User: A phenylalanine sits on the target's first strand, in the middle of a greasy patch. What makes a minibinder suit that site? The target is hydroxyacylglutathione hydrolase GloC from Candidatus Acetothermia bacterium.

Target sequence: MVFQVLETPGHTPGSVTFKSGGMLFTGDTLFAGSCGRTDFPGGDWRAMLASLKRLYELPGEFKVYPGHEWTTTLGDERRTNCFMRQALDEA

Starting binder: MKVYKKSKARFIIEVERVNPEVLKSALDQLFQVLEKFFGFDPDDEYDATLNDDGTIVLEVKKQ

Co-folded model of the target and the binder:
Amino acid sequence: MVFQVLETPGHTPGSVTFKSGGMLFTGDTLFAGSCGRTDFPGGDWRAMLASLKRLYELPGEFKVYPGHEWTTTLGDERRTNCFMRQALDEA
Amino acid sequence: MKVYKKSKARFIIEVERVNPEVLKSALDQLFQVLEKFFGFDPDDEYDATLNDDGTIVLEVKKQ
């Protein structure tokens, strides 16, 4: 299996997303319809927005496997996730 | 950063553009992914090899 590491800070400074084939393992960055909390020590909302924009801009379609909760697709989240849309506007 | 396909539960992590502090956290997070989604045993021992091309090969030792 081949995993690419994408730095996606926001929930923590060290948060990453793994990209493997058509899969994204988004940890505590992107959830179905939501995103990770940034209000704990080390959290950074501006970093989260930049990270969500990075994920939005990935070419192609991916099945998204968050650290918890339901799976989703990047296409669905691009269309419906208010935090990803906010990232496009503000980041 | 890219990771390879295994013949012995082998994973290559491409580490380009990942600073050393993120690398340790990235390995911990990768093990969580492998455990949750791929049935990986966190108690297994691993060999890590840094290749000349900047990849890290992580191999699970069989018991």

Expert: That residue is the target's Phe3, which the binder meets with a strand, a helix and a loop. Every structure and binding effect here, however plausible, is computed rather than measured.

User: The first mutant carries p.Lys36Glu and p.Phe38Met. On the binder's helix, Lys36 hydrogen-bonds to the target's Gly67 backbone, and Phe38 covers its Met1, Phe3 and Phe25.

Expert: The pair is predicted to weaken binding. No reliable pose emerges, so neither swap can be singled out.

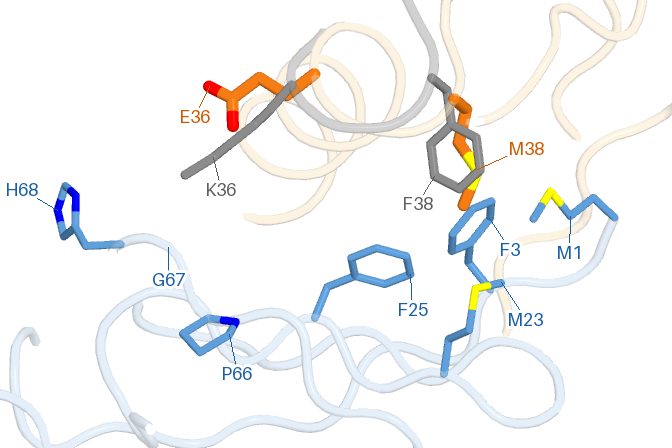
p.Phe38Met and p.Lys36Glu near target Met1, Phe3, Phe25 and Gly67, with old side chains gray, new ones orange and target residues blue. Here and below, any dashes link polar atoms that lie close in one sampled model; only those that persist from model to model count as bonds in the text.

User: What about p.Met1Gln with p.Val3Glu? These binder loop residues touch the target's Val5 and Phe3, respectively.

Expert: Predicted binding is essentially unchanged, and the start remains the incumbent. Neither polar replacement holds a contact, suggesting the original ones contribute little.

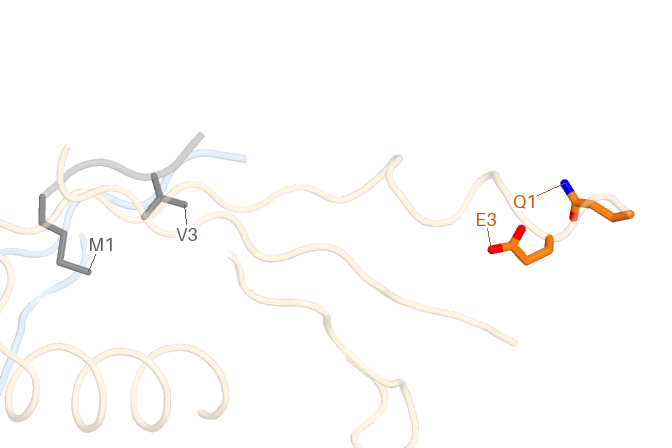
p.Met1Gln and p.Val3Glu, old binder overlaid on the new pose, with no target residue in range.

User: And p.Gln29Thr with p.Phe37Leu? The binder's Gln29 hydrogen-bonds to the backbone of target Gly14 and Val16, while Phe37 lies against target Phe25 and Tyr65.

Expert: This is expected to be a much weaker binder, with no dependable pose. Threonine may be too short for those hydrogen bonds, or leucine a poor substitute for the ring.

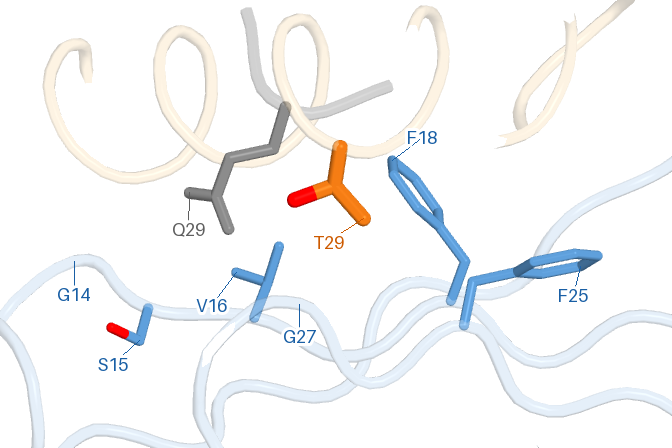
p.Gln29Thr near target Gly14, Val16 and Phe18.

User: Next come p.Tyr4Phe and p.Leu30Phe. Binder Tyr4 grazes the target's Met1, and Leu30, on the helix, meets its Phe3 and Phe18.

Expert: They are predicted to stabilize the complex greatly, giving a new incumbent. Phe4 reaches target Met1 and Met23, while Phe30 keeps leucine's partners, plausibly fitting their rings better. The swaps share the credit, and the gain comes despite losing the hydrogen bonds from binder Ser25 and Lys36.

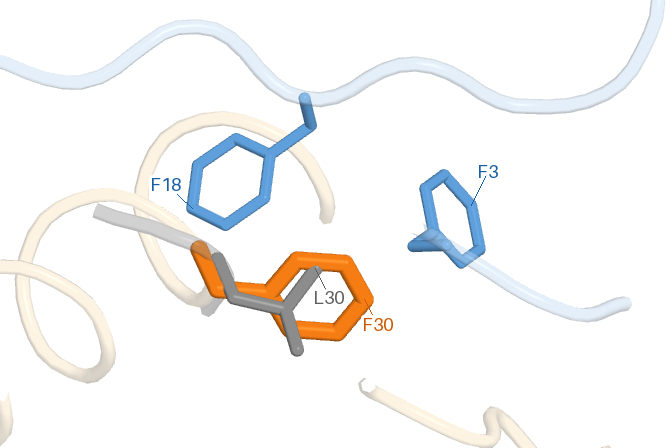
p.Leu30Phe with target Phe3 and Phe18.

User: How about p.Glu14Leu with p.Gln29Met? Glu14, on the binder's first strand, touches target Val2 and pairs with Phe3's backbone. Gln29 still bonds to target Gly14 and Val16.

Expert: Binding is predicted to weaken sharply. Leu14 extends the strand pairing to target Val5, but Met29 offers only nonpolar contact. Losing the amide's hydrogen bonds is the likely cost.

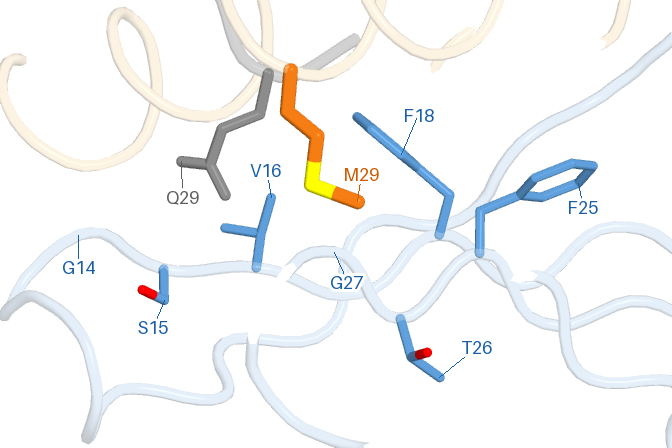
p.Gln29Met near target Gly14, Val16, Phe18 and Phe25.

User: What of p.Phe11Tyr with p.Phe38Leu? Both binder rings contact the target's Met1 and Phe3, and Phe38 also its Phe25.

Expert: The complex is predicted to be about as stable, so the incumbent stays. Tyr11 keeps both partners, whereas Leu38 only brushes them. The ring at 38 seems dispensable in this pairing.

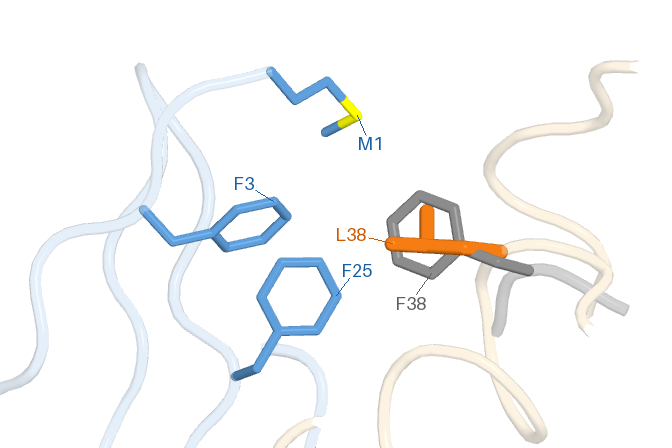
p.Phe38Leu with target Met1, Phe3 and Phe25.

User: Suppose p.Glu14Leu comes with p.Phe37Tyr. The old binder residues touch target Val2 and Phe3, and Phe25 and Tyr65, respectively.

Expert: This mutant is expected to be a stronger binder and becomes the incumbent. Leu14 keeps the same contacts. Tyr37 adds a hydrogen bond to the target's Pro66 backbone, presumably through its hydroxyl, though either swap may help. Leucine's acceptability here further implicates Met29 in the earlier loss.

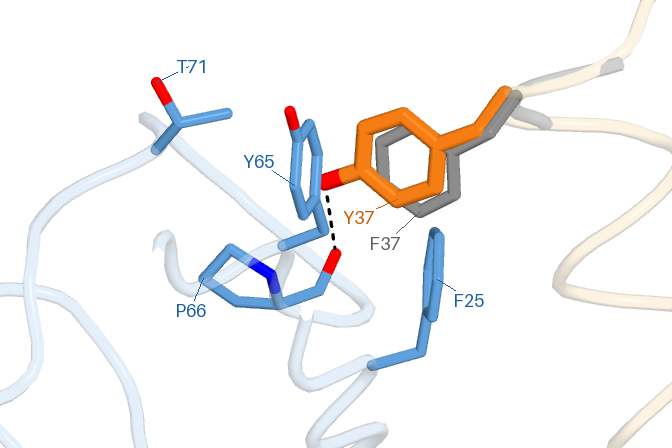
p.Phe37Tyr with target Phe25, Tyr65 and Pro66.

User: And p.Glu45Tyr with p.Glu59Asp, on binder strands that make no lasting target contact?

Expert: They are predicted to strengthen binding, and both carry forward. Neither new residue engages the target, so contacts do not explain the gain.

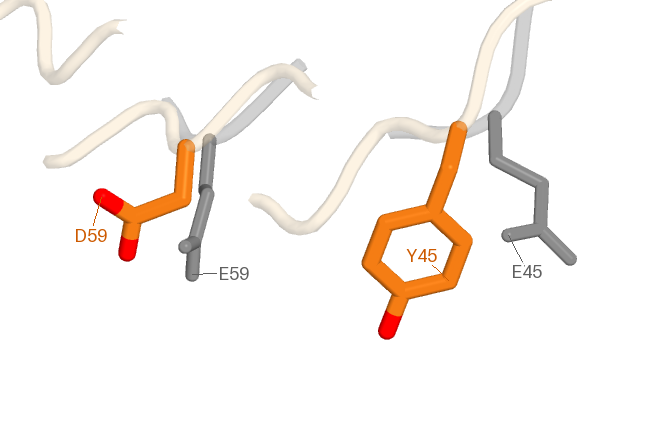
p.Glu45Tyr and p.Glu59Asp, with no target residue in range.

User: Now p.Gln29Met with p.Phe30His. Binder Gln29 bonds to the target's backbone, and Phe30 meets its Phe3 and Phe18.

Expert: These are predicted to destabilize the complex severely. The binder shifts, moving Met29 toward target Gly27, Asp28 and Gly67. His30 hydrogen-bonds to the backbone of target Val16 and Phe25 but leaves Phe3. The amide is gone again, and a polar ring probably suits this greasy spot poorly.

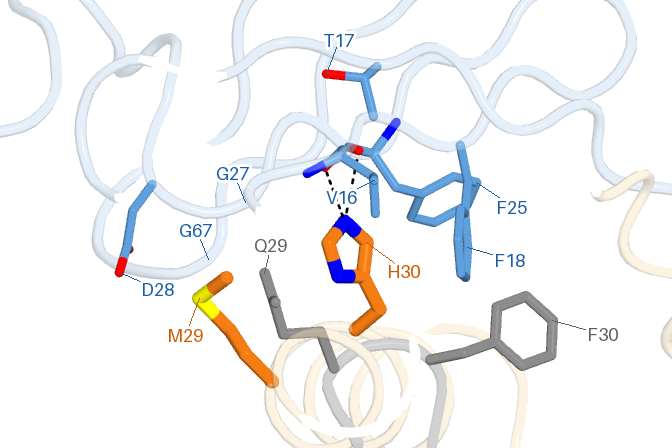
p.Gln29Met and p.Phe30His, old binder overlaid on the new pose, near target Val16, Phe18, Phe25 and Gly27.

User: What about p.Val18Tyr with p.Ser25Asn? The binder's Val18 rests on target Val5, and Ser25 skims target Gly14.

Expert: A weaker binder is expected. Tyr18 loses Val5, Asn25 gains nothing, and neighboring contacts with target Glu7, Gly14 and Val16 disappear, despite new salt bridges. Larger side chains may fit this edge badly.

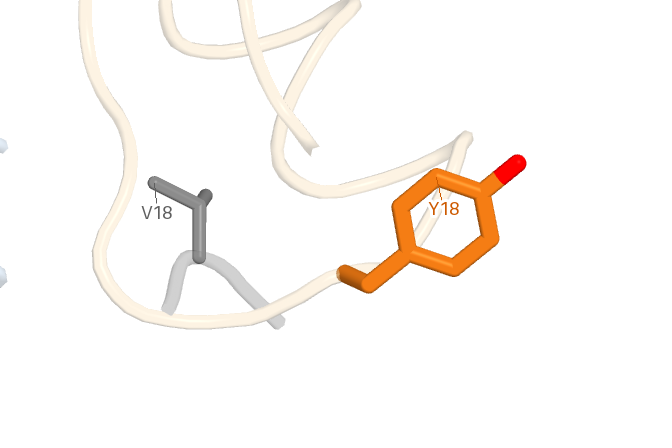
p.Val18Tyr, old binder overlaid on the new pose, with no target residue in range.

User: Then p.Arg10Met with p.Phe30Met? Binder Arg10 pairs backbone to backbone with target Met1, and Phe30 sits against target Phe3 and Phe18.

Expert: The mutant is predicted to weaken binding greatly, and it docks differently. Met10 loses the pairing, while Met30 touches target Phe3, Phe18 and Phe25. A flexible chain may locate the helix less well than a ring, but the swaps are not separated.

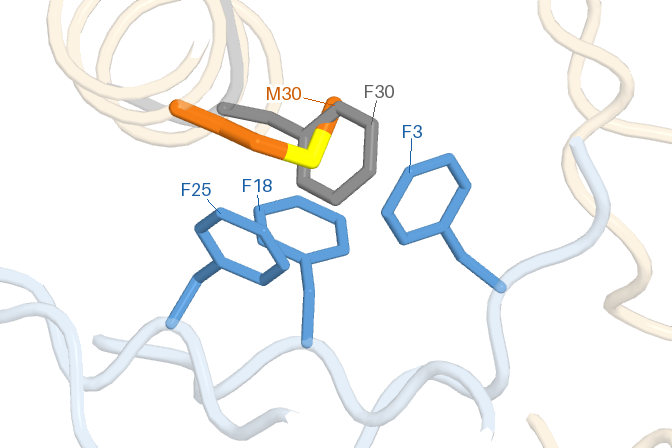
p.Phe30Met, old binder overlaid on the new pose, with target Phe3, Phe18 and Phe25.

User: And p.Val3Ile with p.Asp41Lys? In the incumbent, neither binder loop residue holds a target contact.

Expert: Together they are predicted to stabilize the complex, and this mutant takes over. Ile3 reaches target Met23, Phe25 and Tyr65, while Lys41 stays clear. Isoleucine's extra carbon plausibly helps, though the charge reversal could contribute.

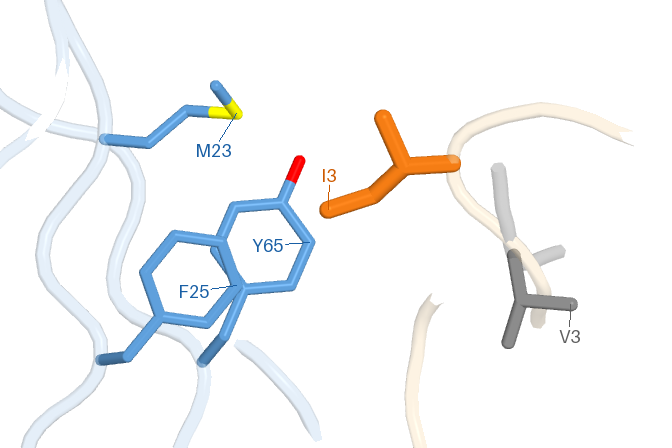
p.Val3Ile with target Met23, Phe25 and Tyr65.

User: How does p.Ile13Leu fare with p.Tyr46Gln? Binder Ile13 lightly touches target Phe3 and Val5, and Tyr46 has no regular target partner.

Expert: Predicted binding weakens. Leu13 contacts target Phe3, Val5 and Phe18, and Gln46 stays away, but binder Ser25 loses its regained hydrogen bond to target Gly14. Both old residues favor strands, so the binder's own sheet may suffer.

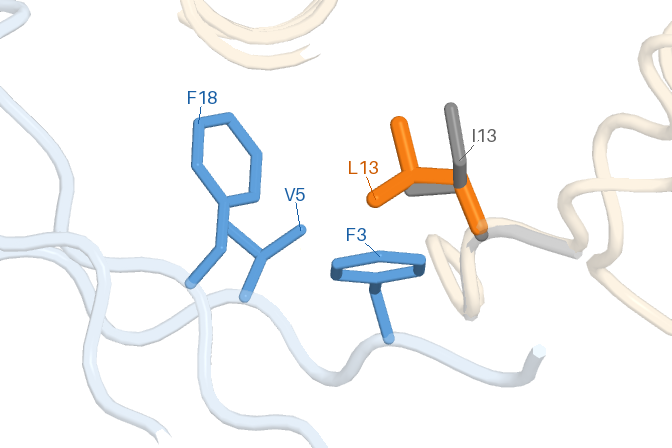
p.Ile13Leu with target Phe3, Val5 and Phe18.

User: What of p.Asp43Lys with p.Ile56Leu, both away from the interface?

Expert: Binding is expected to stay about level, and the incumbent stands. The replacements do not engage the target either.

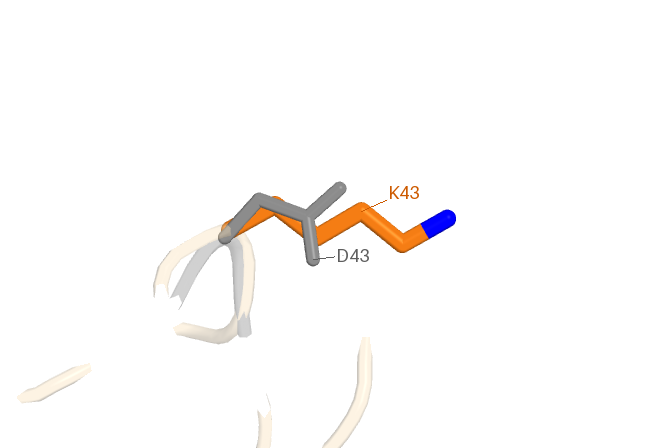
p.Asp43Lys, with no target residue in range.

User: Consider p.Phe11Met with p.Ile12Val. Binder Phe11 covers target Met1 and Phe3, while Ile12 pairs with their backbone and touches Val2.

Expert: This pair is predicted to destabilize the complex. Both positions keep their partners, although binder Val22 leaves target Glu7. The slimmer side chains perhaps bury less surface.

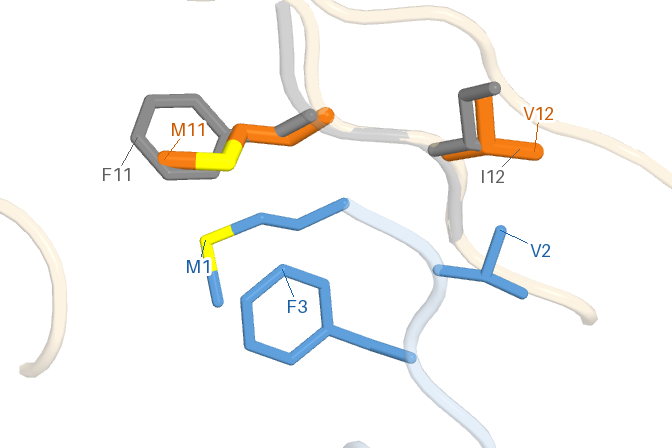
p.Ile12Val and p.Phe11Met with target Met1, Val2 and Phe3.

User: And p.Phe11Asp with p.Arg17Gln? Binder Phe11 covers target Met1 and Phe3, and Arg17 just reaches target Glu7.

Expert: A far weaker binder is expected. The pose moves, neither new residue holds a contact, and binder Ile3 loses its partners. A carboxylate is probably unwelcome on this nonpolar patch.

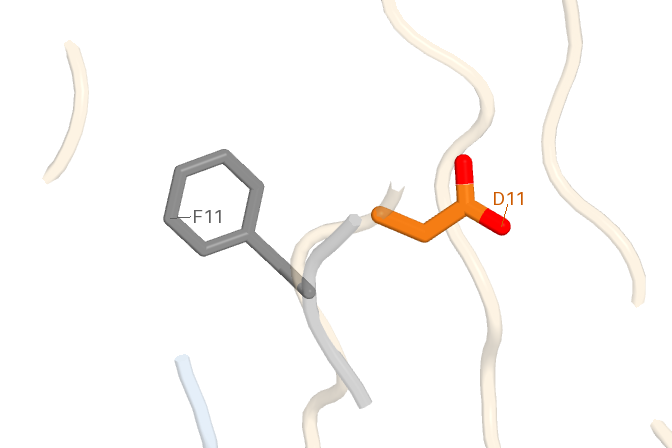
p.Phe11Asp, old binder overlaid on the new pose, with no target residue in range.

User: Which design comes out best overall?

Expert: The incumbent carrying p.Val3Ile, p.Tyr4Phe, p.Glu14Leu, p.Leu30Phe, p.Phe37Tyr, p.Asp41Lys, p.Glu45Tyr and p.Glu59Asp. It is expected to be a much stronger binder than the start, with a confidently modelled interface.

Final sequence: MKIFKKSKARFIILVERVNPEVLKSALDQFFQVLEKYFGFKPDDYYDATLNDDGTIVLDVKKQ

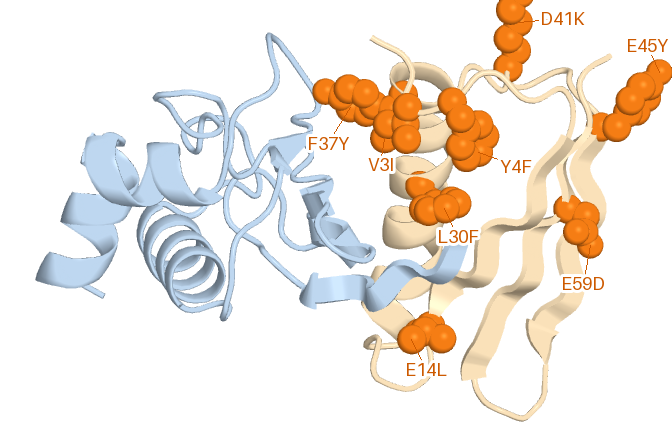
The final complex, target pale blue and binder pale orange, with side chains that differ from the start as orange spheres.

User: So what does this target want?

Expert: The predictions favor a binder strand, residues 10 to 14, paired with the backbone of target Met1 and Phe3, and nonpolar cover for the neighboring sheet. That means an aromatic ring at binder position 11, phenylalanine at 30 against target Phe3 and Phe18, and isoleucine at 3 against target Met23, Phe25 and Tyr65. Where the target offers backbone, they favor hydrogen-bonding side chains: binder Gln29 for Gly14 and Val16, and Tyr37 for Pro66.

They disfavor replacing Gln29, putting methionine or polar residues such as aspartate at 11 or histidine at 30, and enlarging 18 and 25 together. Since every swap comes paired, these preferences remain inferences.